# Mutational analysis of a minibinder against a LytTr domain protein

The target is a LytTr DNA-binding domain-containing protein from Eubacteriales.

Target sequence: MNVKMMLDPEDPMRKSLEELGIRDDPDSRYVISLQGSGVNYIPVRREDQQFFIDVKEIIFIESMGHDILIHTADGTYNSGDRLKALEQVLPADRFLRVSNSSIVNLKKIKRIESSIMQKFILHMTSGAKVDVTRSYYYIFRDRLGI

Starting binder sequence: DELERVRADLEELIRRAQAALRREGAEDTPFLILFYNEDAEDEDDDDDDNVIEVPVGPDGNAEKLAAEAARVYARRQ

Co-folded model of the target and the binder:
């Protein structure tokens, strides 16, 4: 059975699932992950090659049309995963969804700009700006203690 | 027919996931199974209704869990 394993490359559960007849297929419509502390690596693509990237290198993630873009200091990768799936597997102590289209690494926020009408503008360490939209205002404020 | 294929696939996946949890003794760390609606390529990536979530602990009725998830899938068609 073909399933996308959203598990760290060294997670012993990968082998257990494989021995039970599950094959890791990055293009499967079925995804399996562990609920818990989150993964340390996610699969990404660049120039038709697949990599595992350390989630600590991620500055923020955004959806643009059909594309999920993973922004890092080394440039941008594509993800085959939906934002909802990434939100569930990424470490919650480091990542937070801040809009329908964006997840940020809280450790990569350089400056937080308060906007009128219950919004924030996040200035990321890369120089990018990411909006915290109104629907996410209180979640973000409460998480940051501001 | 598509619905029955989805239900059968989910039941199989859930049973194997439960077996893996028991094998590893991971009783306090459930799996999360995510299942994408294939029509989602027509939707933007922030449409959470196109992702069906199935939490799976080592115990529980795989047939009932698969049937419930398949019902959610059917309602979103």
């Amino acid at each position: 059975m073909n399933v996308k394993m959203m598990l760290d490359p060294e997670d012993p559960m990968r082998k257990s699932l494989e021995e039970l007849g599950i094959r890791d297929d990055p293009d499967s419509r079925y995804v399996i992950s562990l609920q818990g502390s989150g993964v340390n690596y996610i699969p990404v693509r660049r120039e038709d090659q697949q990599f595992f990237i350390d989630v600590k290198e991620i500055i923020f993630i955004e959806s643009m049309g059909h594309d999920i873009l993973i922004h890092t200091a080394d440039g941008t990768y594509n993800s085959g995963d939906r934002l909802k799936a990434l939100e569930q597997v990424l470490p919650a102590d480091r990542f937070l969804r801040v809009s329908n289209s964006s997840i940020v690494n809280l450790k990569k926020i350089k400056r937080i700009e308060s906007s009128i009408m219950q919004k924030f503008i996040l200035h990321m360490t890369s120089g990018a700006k990411v909006d915290v939209t109104r629907s996410y205002y209180y979640i973000f404020r409460d998480r940051l203690g501001i | 027919d598509e619905l029955e294929r989805v239900r059968a696939d989910l039941e199989e996946l859930i049973r194997r996931a439960q077996a893996a949890l028991r094998r590893e003794g991971a009783e306090d760390t459930p799996f999360l199974i995510l299942f994408y609606n294939e029509d989602a390529e027509d939707e933007d990536d922030d449409d959470d209704d196109n992702v069906i979530e199935v939490p799976v602990g080592p115990d529980g009725n795989a047939e009932k869990l698969a049937a419930e998830a398949a019902r959610v899938y059917a309602r979103r068609q």

All structures and binding outcomes described here are computed predictions rather than measurements.

## 1. L34W and A40W

With L34W and A40W, predicted binding is unchanged, and the starting sequence remains the working design. On the binder's first strand, W34 keeps leucine's backbone hydrogen bond to target V31 and extends to M6, S33 and Q88. Loop residue 40 newly reaches target R82. Contacts lost at binder T29, P30 and L32 may offset these gains.

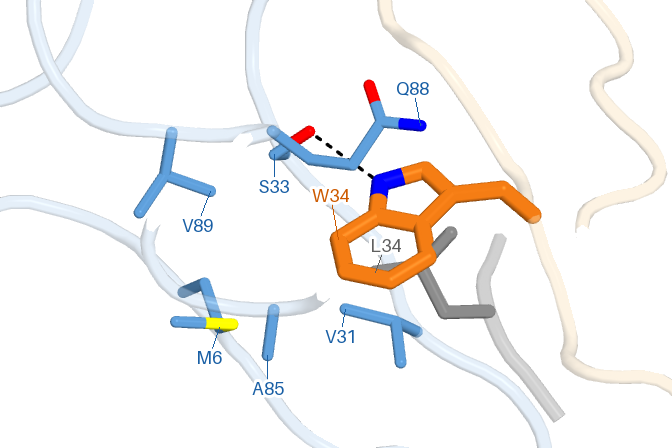
L34W, with the old side chain in gray, the new in orange and target residues including M6, V31 and Q88 in blue. These views use one predicted model apiece and draw its polar contacts as dashes; the description keeps to bonds found in a majority of the models.

## 2. D48E and V51D

D48E and V51D leave predicted binding essentially unchanged. Loop residue 48 retains its salt bridge to target R97. On the second strand, D51 trades valine's packing against target R82 and K84 for a salt bridge to R82, apparently an even exchange.

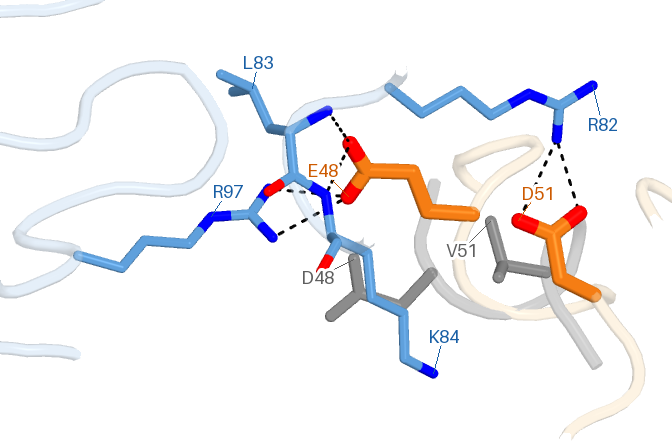
D48E and V51D beside target R82, K84 and R97.

## 3. A19F and L32T

The variant carrying A19F and L32T ranks level with the working design. On the first helix, phenylalanine finds only target L20, which alanine already reaches. T32 preserves backbone pairing with target S33 and replaces a contact with Q88 by a hydrogen bond to Q35.

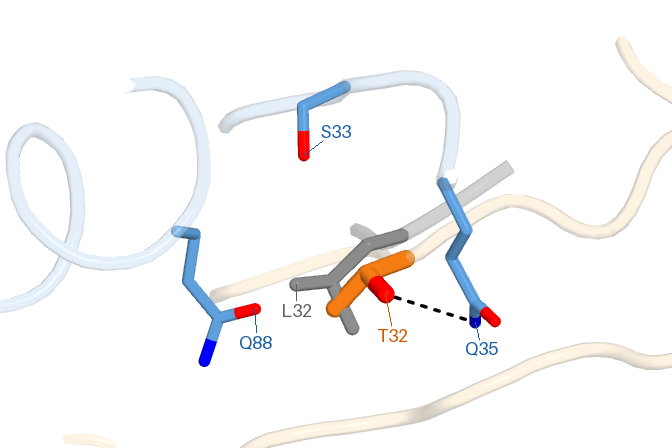
L32T among target S33, Q35 and Q88.

## 4. V6M and E24S

V6M and E24S, both in the first helix, are computed to be neutral together. Position 6 stays marginal to the interface. The short serine gives up glutamate's contact with target M13 and hydrogen bond to S16, suggesting that neither is essential.

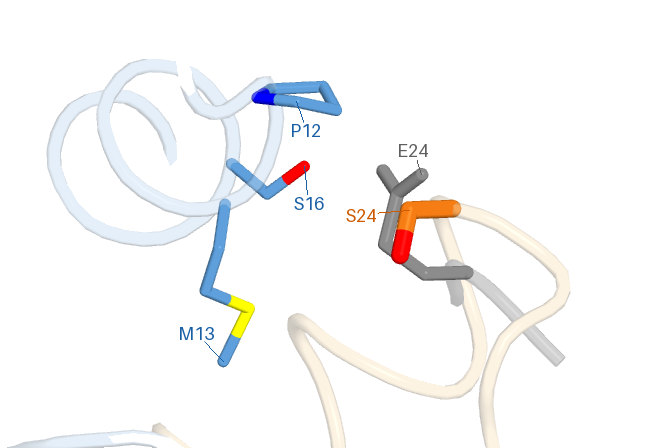
E24S near target P12, M13 and S16.

## 5. A17Y, L34V and E53H

Combining A17Y, L34V and E53H greatly reduces predicted binding. V34 loses side-chain contact with target V31 and A85, and H53 loses the salt bridge to target K84. Helix residue Y17 presses against target M13, L17 and I32, while binder F31 and I33 lose contacts there. The tyrosine may crowd the strand, although its effect is not isolated.

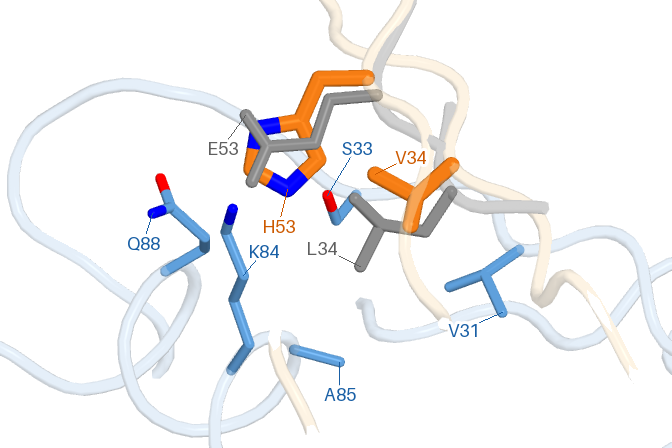
L34V and E53H with target V31, K84, A85 and Q88.

## 6. L10Y, A20M and V51D

The L10Y, A20M and V51D variant comes out far behind in the prediction. It cannot be placed reliably on the target, so its contacts are unknown. Because V51D is tolerated in variant 2, suspicion falls on the enlarged helix residues, which may not fit where L10 and A20 meet target Y30 and L17.

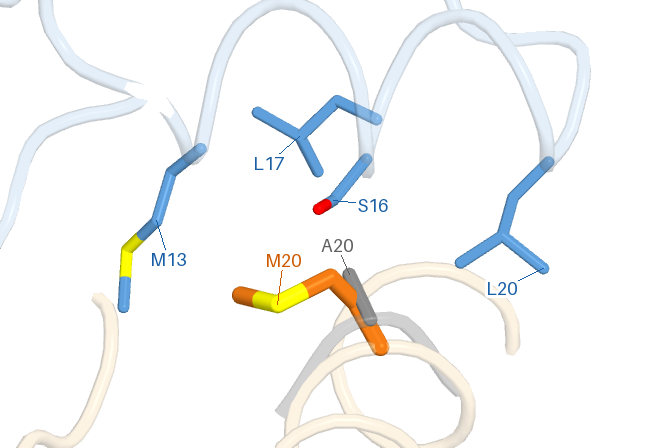
A20M and target M13, S16, L17 and L20.

## 7. F31W, F35E and Y73E

Together, F31W, F35E and Y73E are computed to be strongly unfavorable, and no dependable bound structure emerges. Originally, F31 occupies the hydrophobic patch of target M13, L17, I32 and L34, F35 lies against target R29 and Y30, and Y73 on the second helix is peripheral. Added bulk or charge could disrupt the strand's fit or the binder's fold.

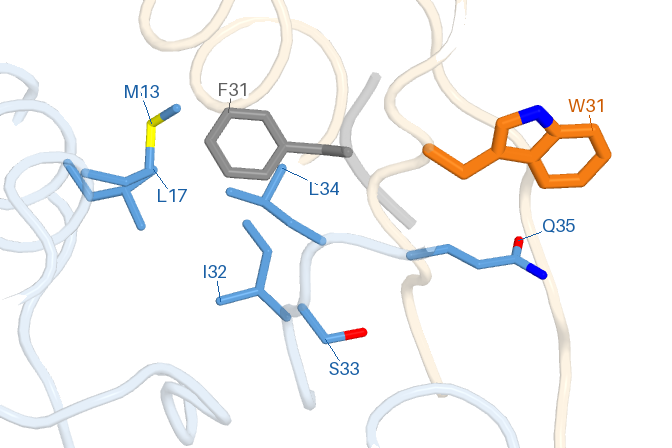
F31W and target M13, L17, I32 and L34.

## 8. F31Y and Y36F

Predicted binding is reduced by F31Y with Y36F. Y31 leaves the hydrophobic patch, perhaps because its hydroxyl is costly to bury, and forms a backbone hydrogen bond with target Q35. F36 contacts target Y30 in place of R29, V31, R82 and A85, and no longer pairs with the R29 backbone. Two conservative mutations thus rearrange both ends of the strand.

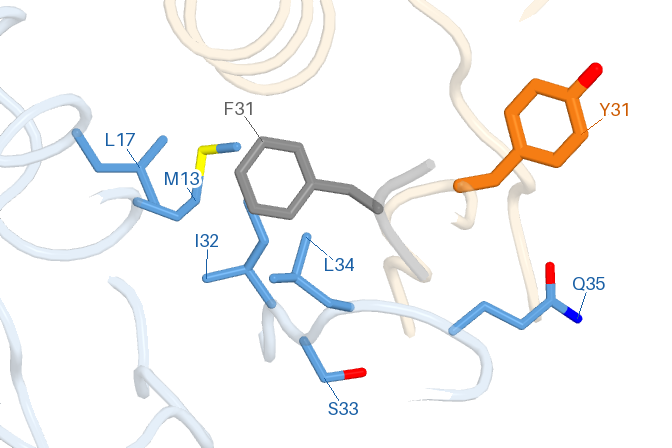
F31Y beside target M13, L17, I32 and Q35.

## 9. L13V, F31H and D45L

L13V, F31H and D45L produce no clear change in predicted binding. H31 largely withdraws from the hydrophobic patch, and helix residue V13 exchanges target I22 and Y30 for I32. Loop residue 45, previously without a stable partner, now contacts target I68 and R82 and pairs with the L83 backbone, which may compensate.

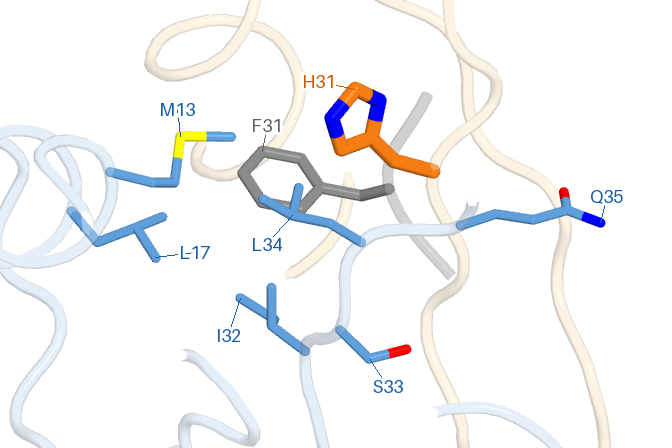
F31H with target I32, S33, L34 and Q35.

## 10. L10P and E38D

The variant with L10P and E38D ranks lower. Loop residue 38 keeps its salt bridge to target R29 but loses the accompanying packing. P10 only grazes target Y30, and binder E2 and D9 release target R29 and Y30, respectively. Proline, which lacks a backbone amide hydrogen, plausibly distorts the first helix.

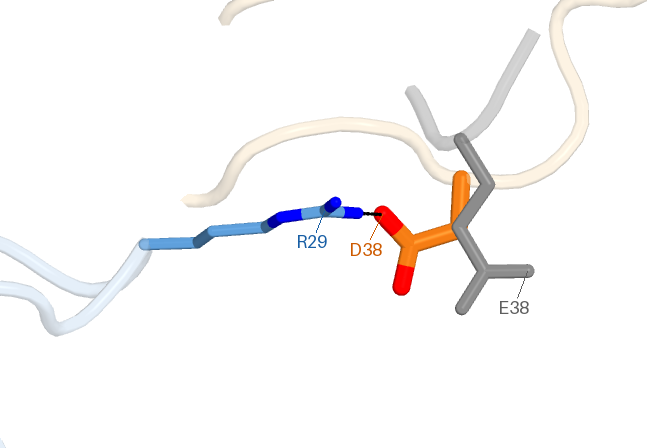
E38D beside target R29, with the old binder superimposed on the new pose.

## 11. A20K and Y36H

A20K paired with Y36H comes out behind in the prediction. Lysine contacts target M13, S16 and L20 instead of L17, while neighboring helix residues lose their partners. H36 retains only target R82. As in variant 8, backbone pairing with target R29 disappears, a possible shared cause.

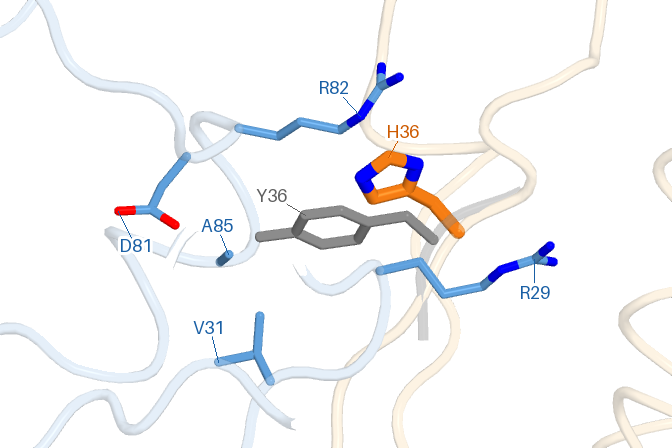
Y36H among target R29, V31, R82 and A85.

## 12. D45N and V51W

Predicted binding is unchanged after D45N and V51W. Position 45 still lacks a stable partner, and tryptophan meets the same target residues as valine, R82 and K84. Binder E41 gains a salt bridge to target R82, but L32 and Y36 each lose a hydrogen bond.

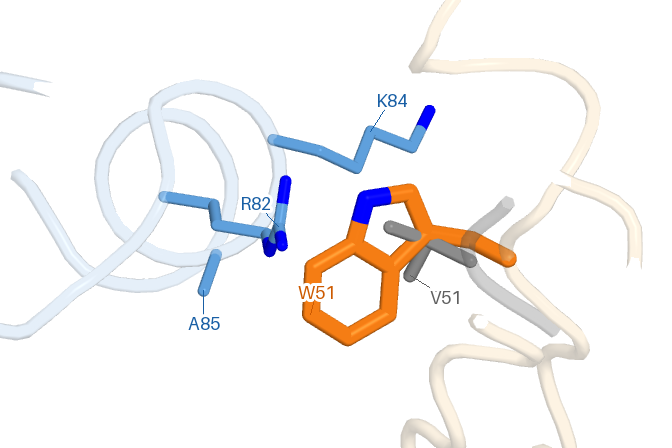
V51W near target R82, K84 and A85.

## 13. R16M and P30E

R16M with P30E ranks alongside the working design, which is still the starting sequence. Methionine preserves packing against target G21 and I22 without arginine's hydrogen bonds to the target backbone, so those bonds appear dispensable. E30 keeps the main-chain hydrogen bond to target Q35.

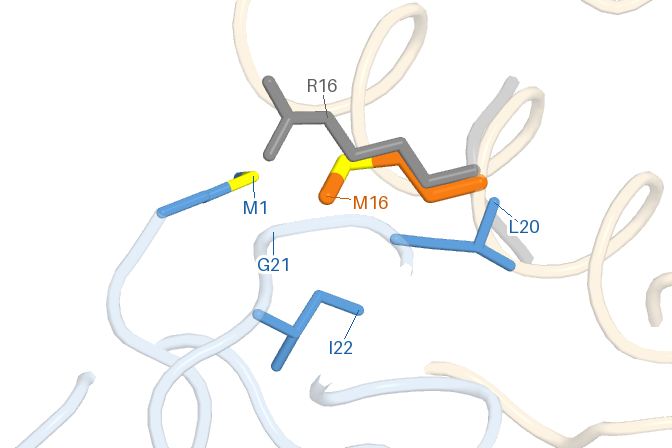
R16M beside target L20, G21 and I22.

## 14. P30S, L34M and E53P

With P30S, L34M and E53P, predicted binding is improved, and all three enter the working design. S30 maintains the backbone bond to target Q35. M34 keeps leucine's contacts with target V31 and A85 and adds Q88, whereas P53 surrenders the salt bridge to target K84. Flexible methionine may fit this site particularly well, but no single mutation can be credited.

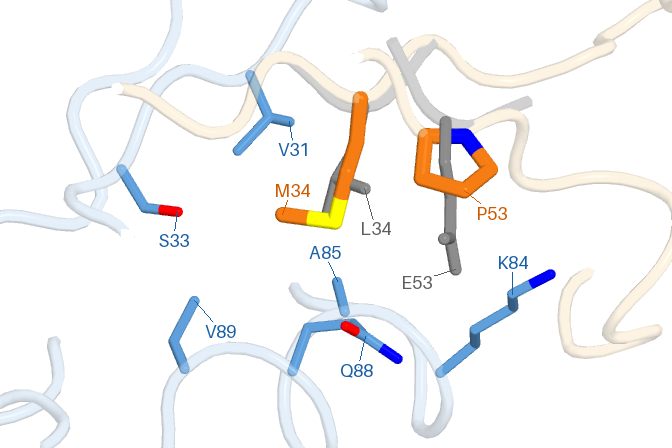
L34M and E53P with target V31, K84, A85 and Q88.

## 15. A19E and D42P

Adding A19E and D42P to the new working design is computed to be neutral, and neither is retained. Binder E19 still contacts target L20, and loop residue 42 still only skims target H66. Binder R23 loses its salt bridge to target E19 without evident cost.

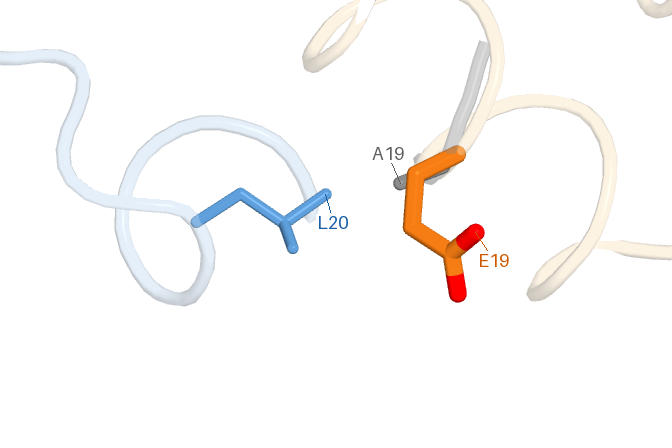
A19E next to target L20.

## 16. D9M and E43K

D9M and E43K are computed to be unfavorable. Methionine stays against target Y30 but loses aspartate's hydrogen bond, while loop residue 43 remains peripheral. That bond also disappears in variant 4 without penalty, so the loss of salt bridges from binder E2 and D48 to target R29 and R97 may matter more.

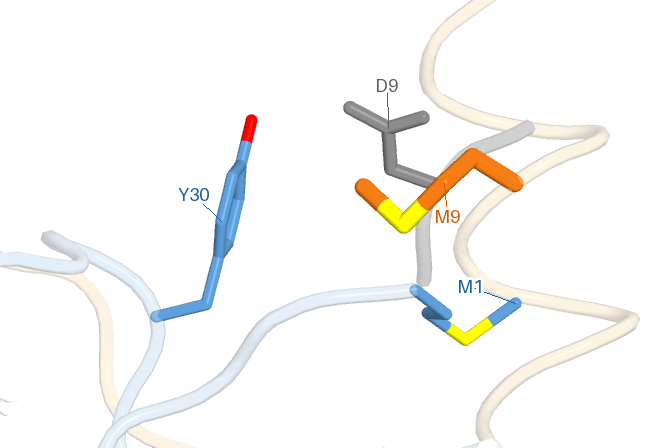
D9M near target M1 and Y30.

## 17. D9E, L32N and D42P

The D9E, L32N and D42P variant ranks far lower, and its position on the target is too uncertain for contacts to explain why. D42P is tolerated in variant 15, pointing toward the other mutations. Asparagine favors strands less than leucine or threonine and may weaken pairing with target S33, while the longer E9 may fit target Y30 poorly.

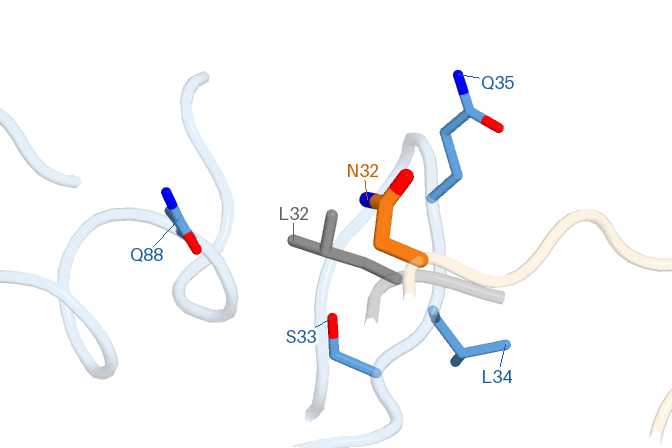
L32N and target S33, Q35 and Q88.

## 18. I33M and F35T

I33M and F35T sharply reduce predicted binding. The original residues rest against target I32 and Y30. Their replacements instead pair with the backbones of target V31 and R29, normally the partners of binder positions 34 and 36. This suggests that the strand has slipped out of its preferred alignment.

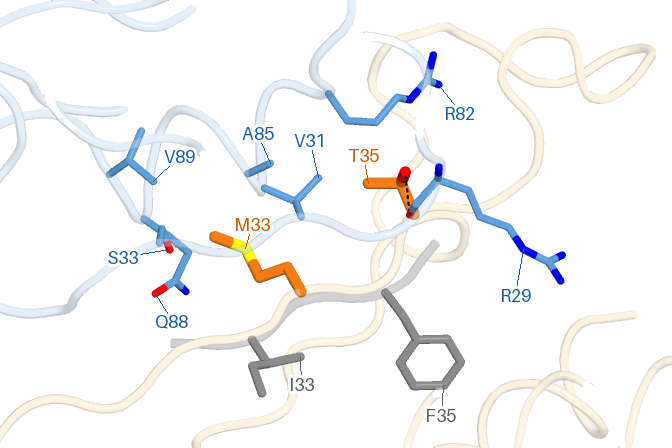
I33M and F35T with target R29, V31 and Q88.

## 19. Y36V and D42P

Y36V with D42P comes out ahead in the prediction, and both mutations are kept. V36 loses tyrosine's contacts with target V31 and A85 but still meets R82 and, unlike F36 and H36, preserves backbone pairing with R29. Valine's preference for strands may help. P42 only brushes target S63, H66 and R82 and brings no gain in variant 15, although it could stiffen the loop here.

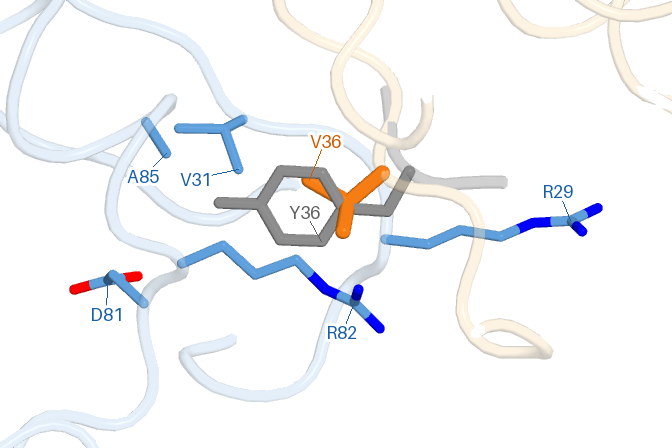
Y36V among target R29, V31, R82 and A85.

## The final design and what the target favors

The best design carries P30S, L34M, Y36V, D42P and E53P. It ranks far higher than the starting sequence, and its interface is predicted with confidence.

Final sequence: DELERVRADLEELIRRAQAALRREGAEDTSFLIMFVNEDAEPEDDDDDDNVIPVPVGPDGNAEKLAAEAARVYARRQ

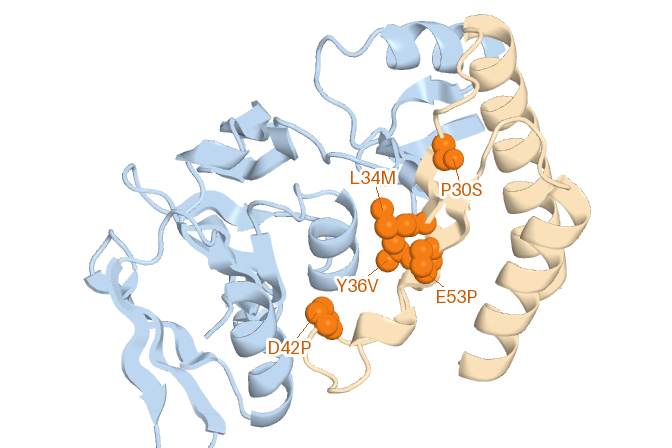
The final complex, with the target in pale blue, the binder in pale orange and mutated side chains as orange spheres.

The predictions favor a binder that pairs backbone to backbone with the target, through binder positions 30, 32, 34 and 36 opposite target Q35, S33, V31 and R29. The best combination places flexible methionine at 34, against target V31, A85 and Q88, and compact valine at 36. The intervening F31, I33 and F35 are best kept hydrophobic, although histidine at 31 is tolerated in a variant with new loop contacts.

On the first helix, the favored arrangement sets aspartate at 9 and leucine at 10 against target Y30, and an aliphatic residue at 13 against target M1 and V3. Binder positions 16, 19, 24 and 51 appear permissive, and the salt bridge from 53 is dispensable.

Because mutations are tested in groups, the warnings are inferences. The predictions disfavor bulky residues at binder positions 10, 17 and 20, proline in the first helix, polar residues at 35, and changes that disturb the strand pairing.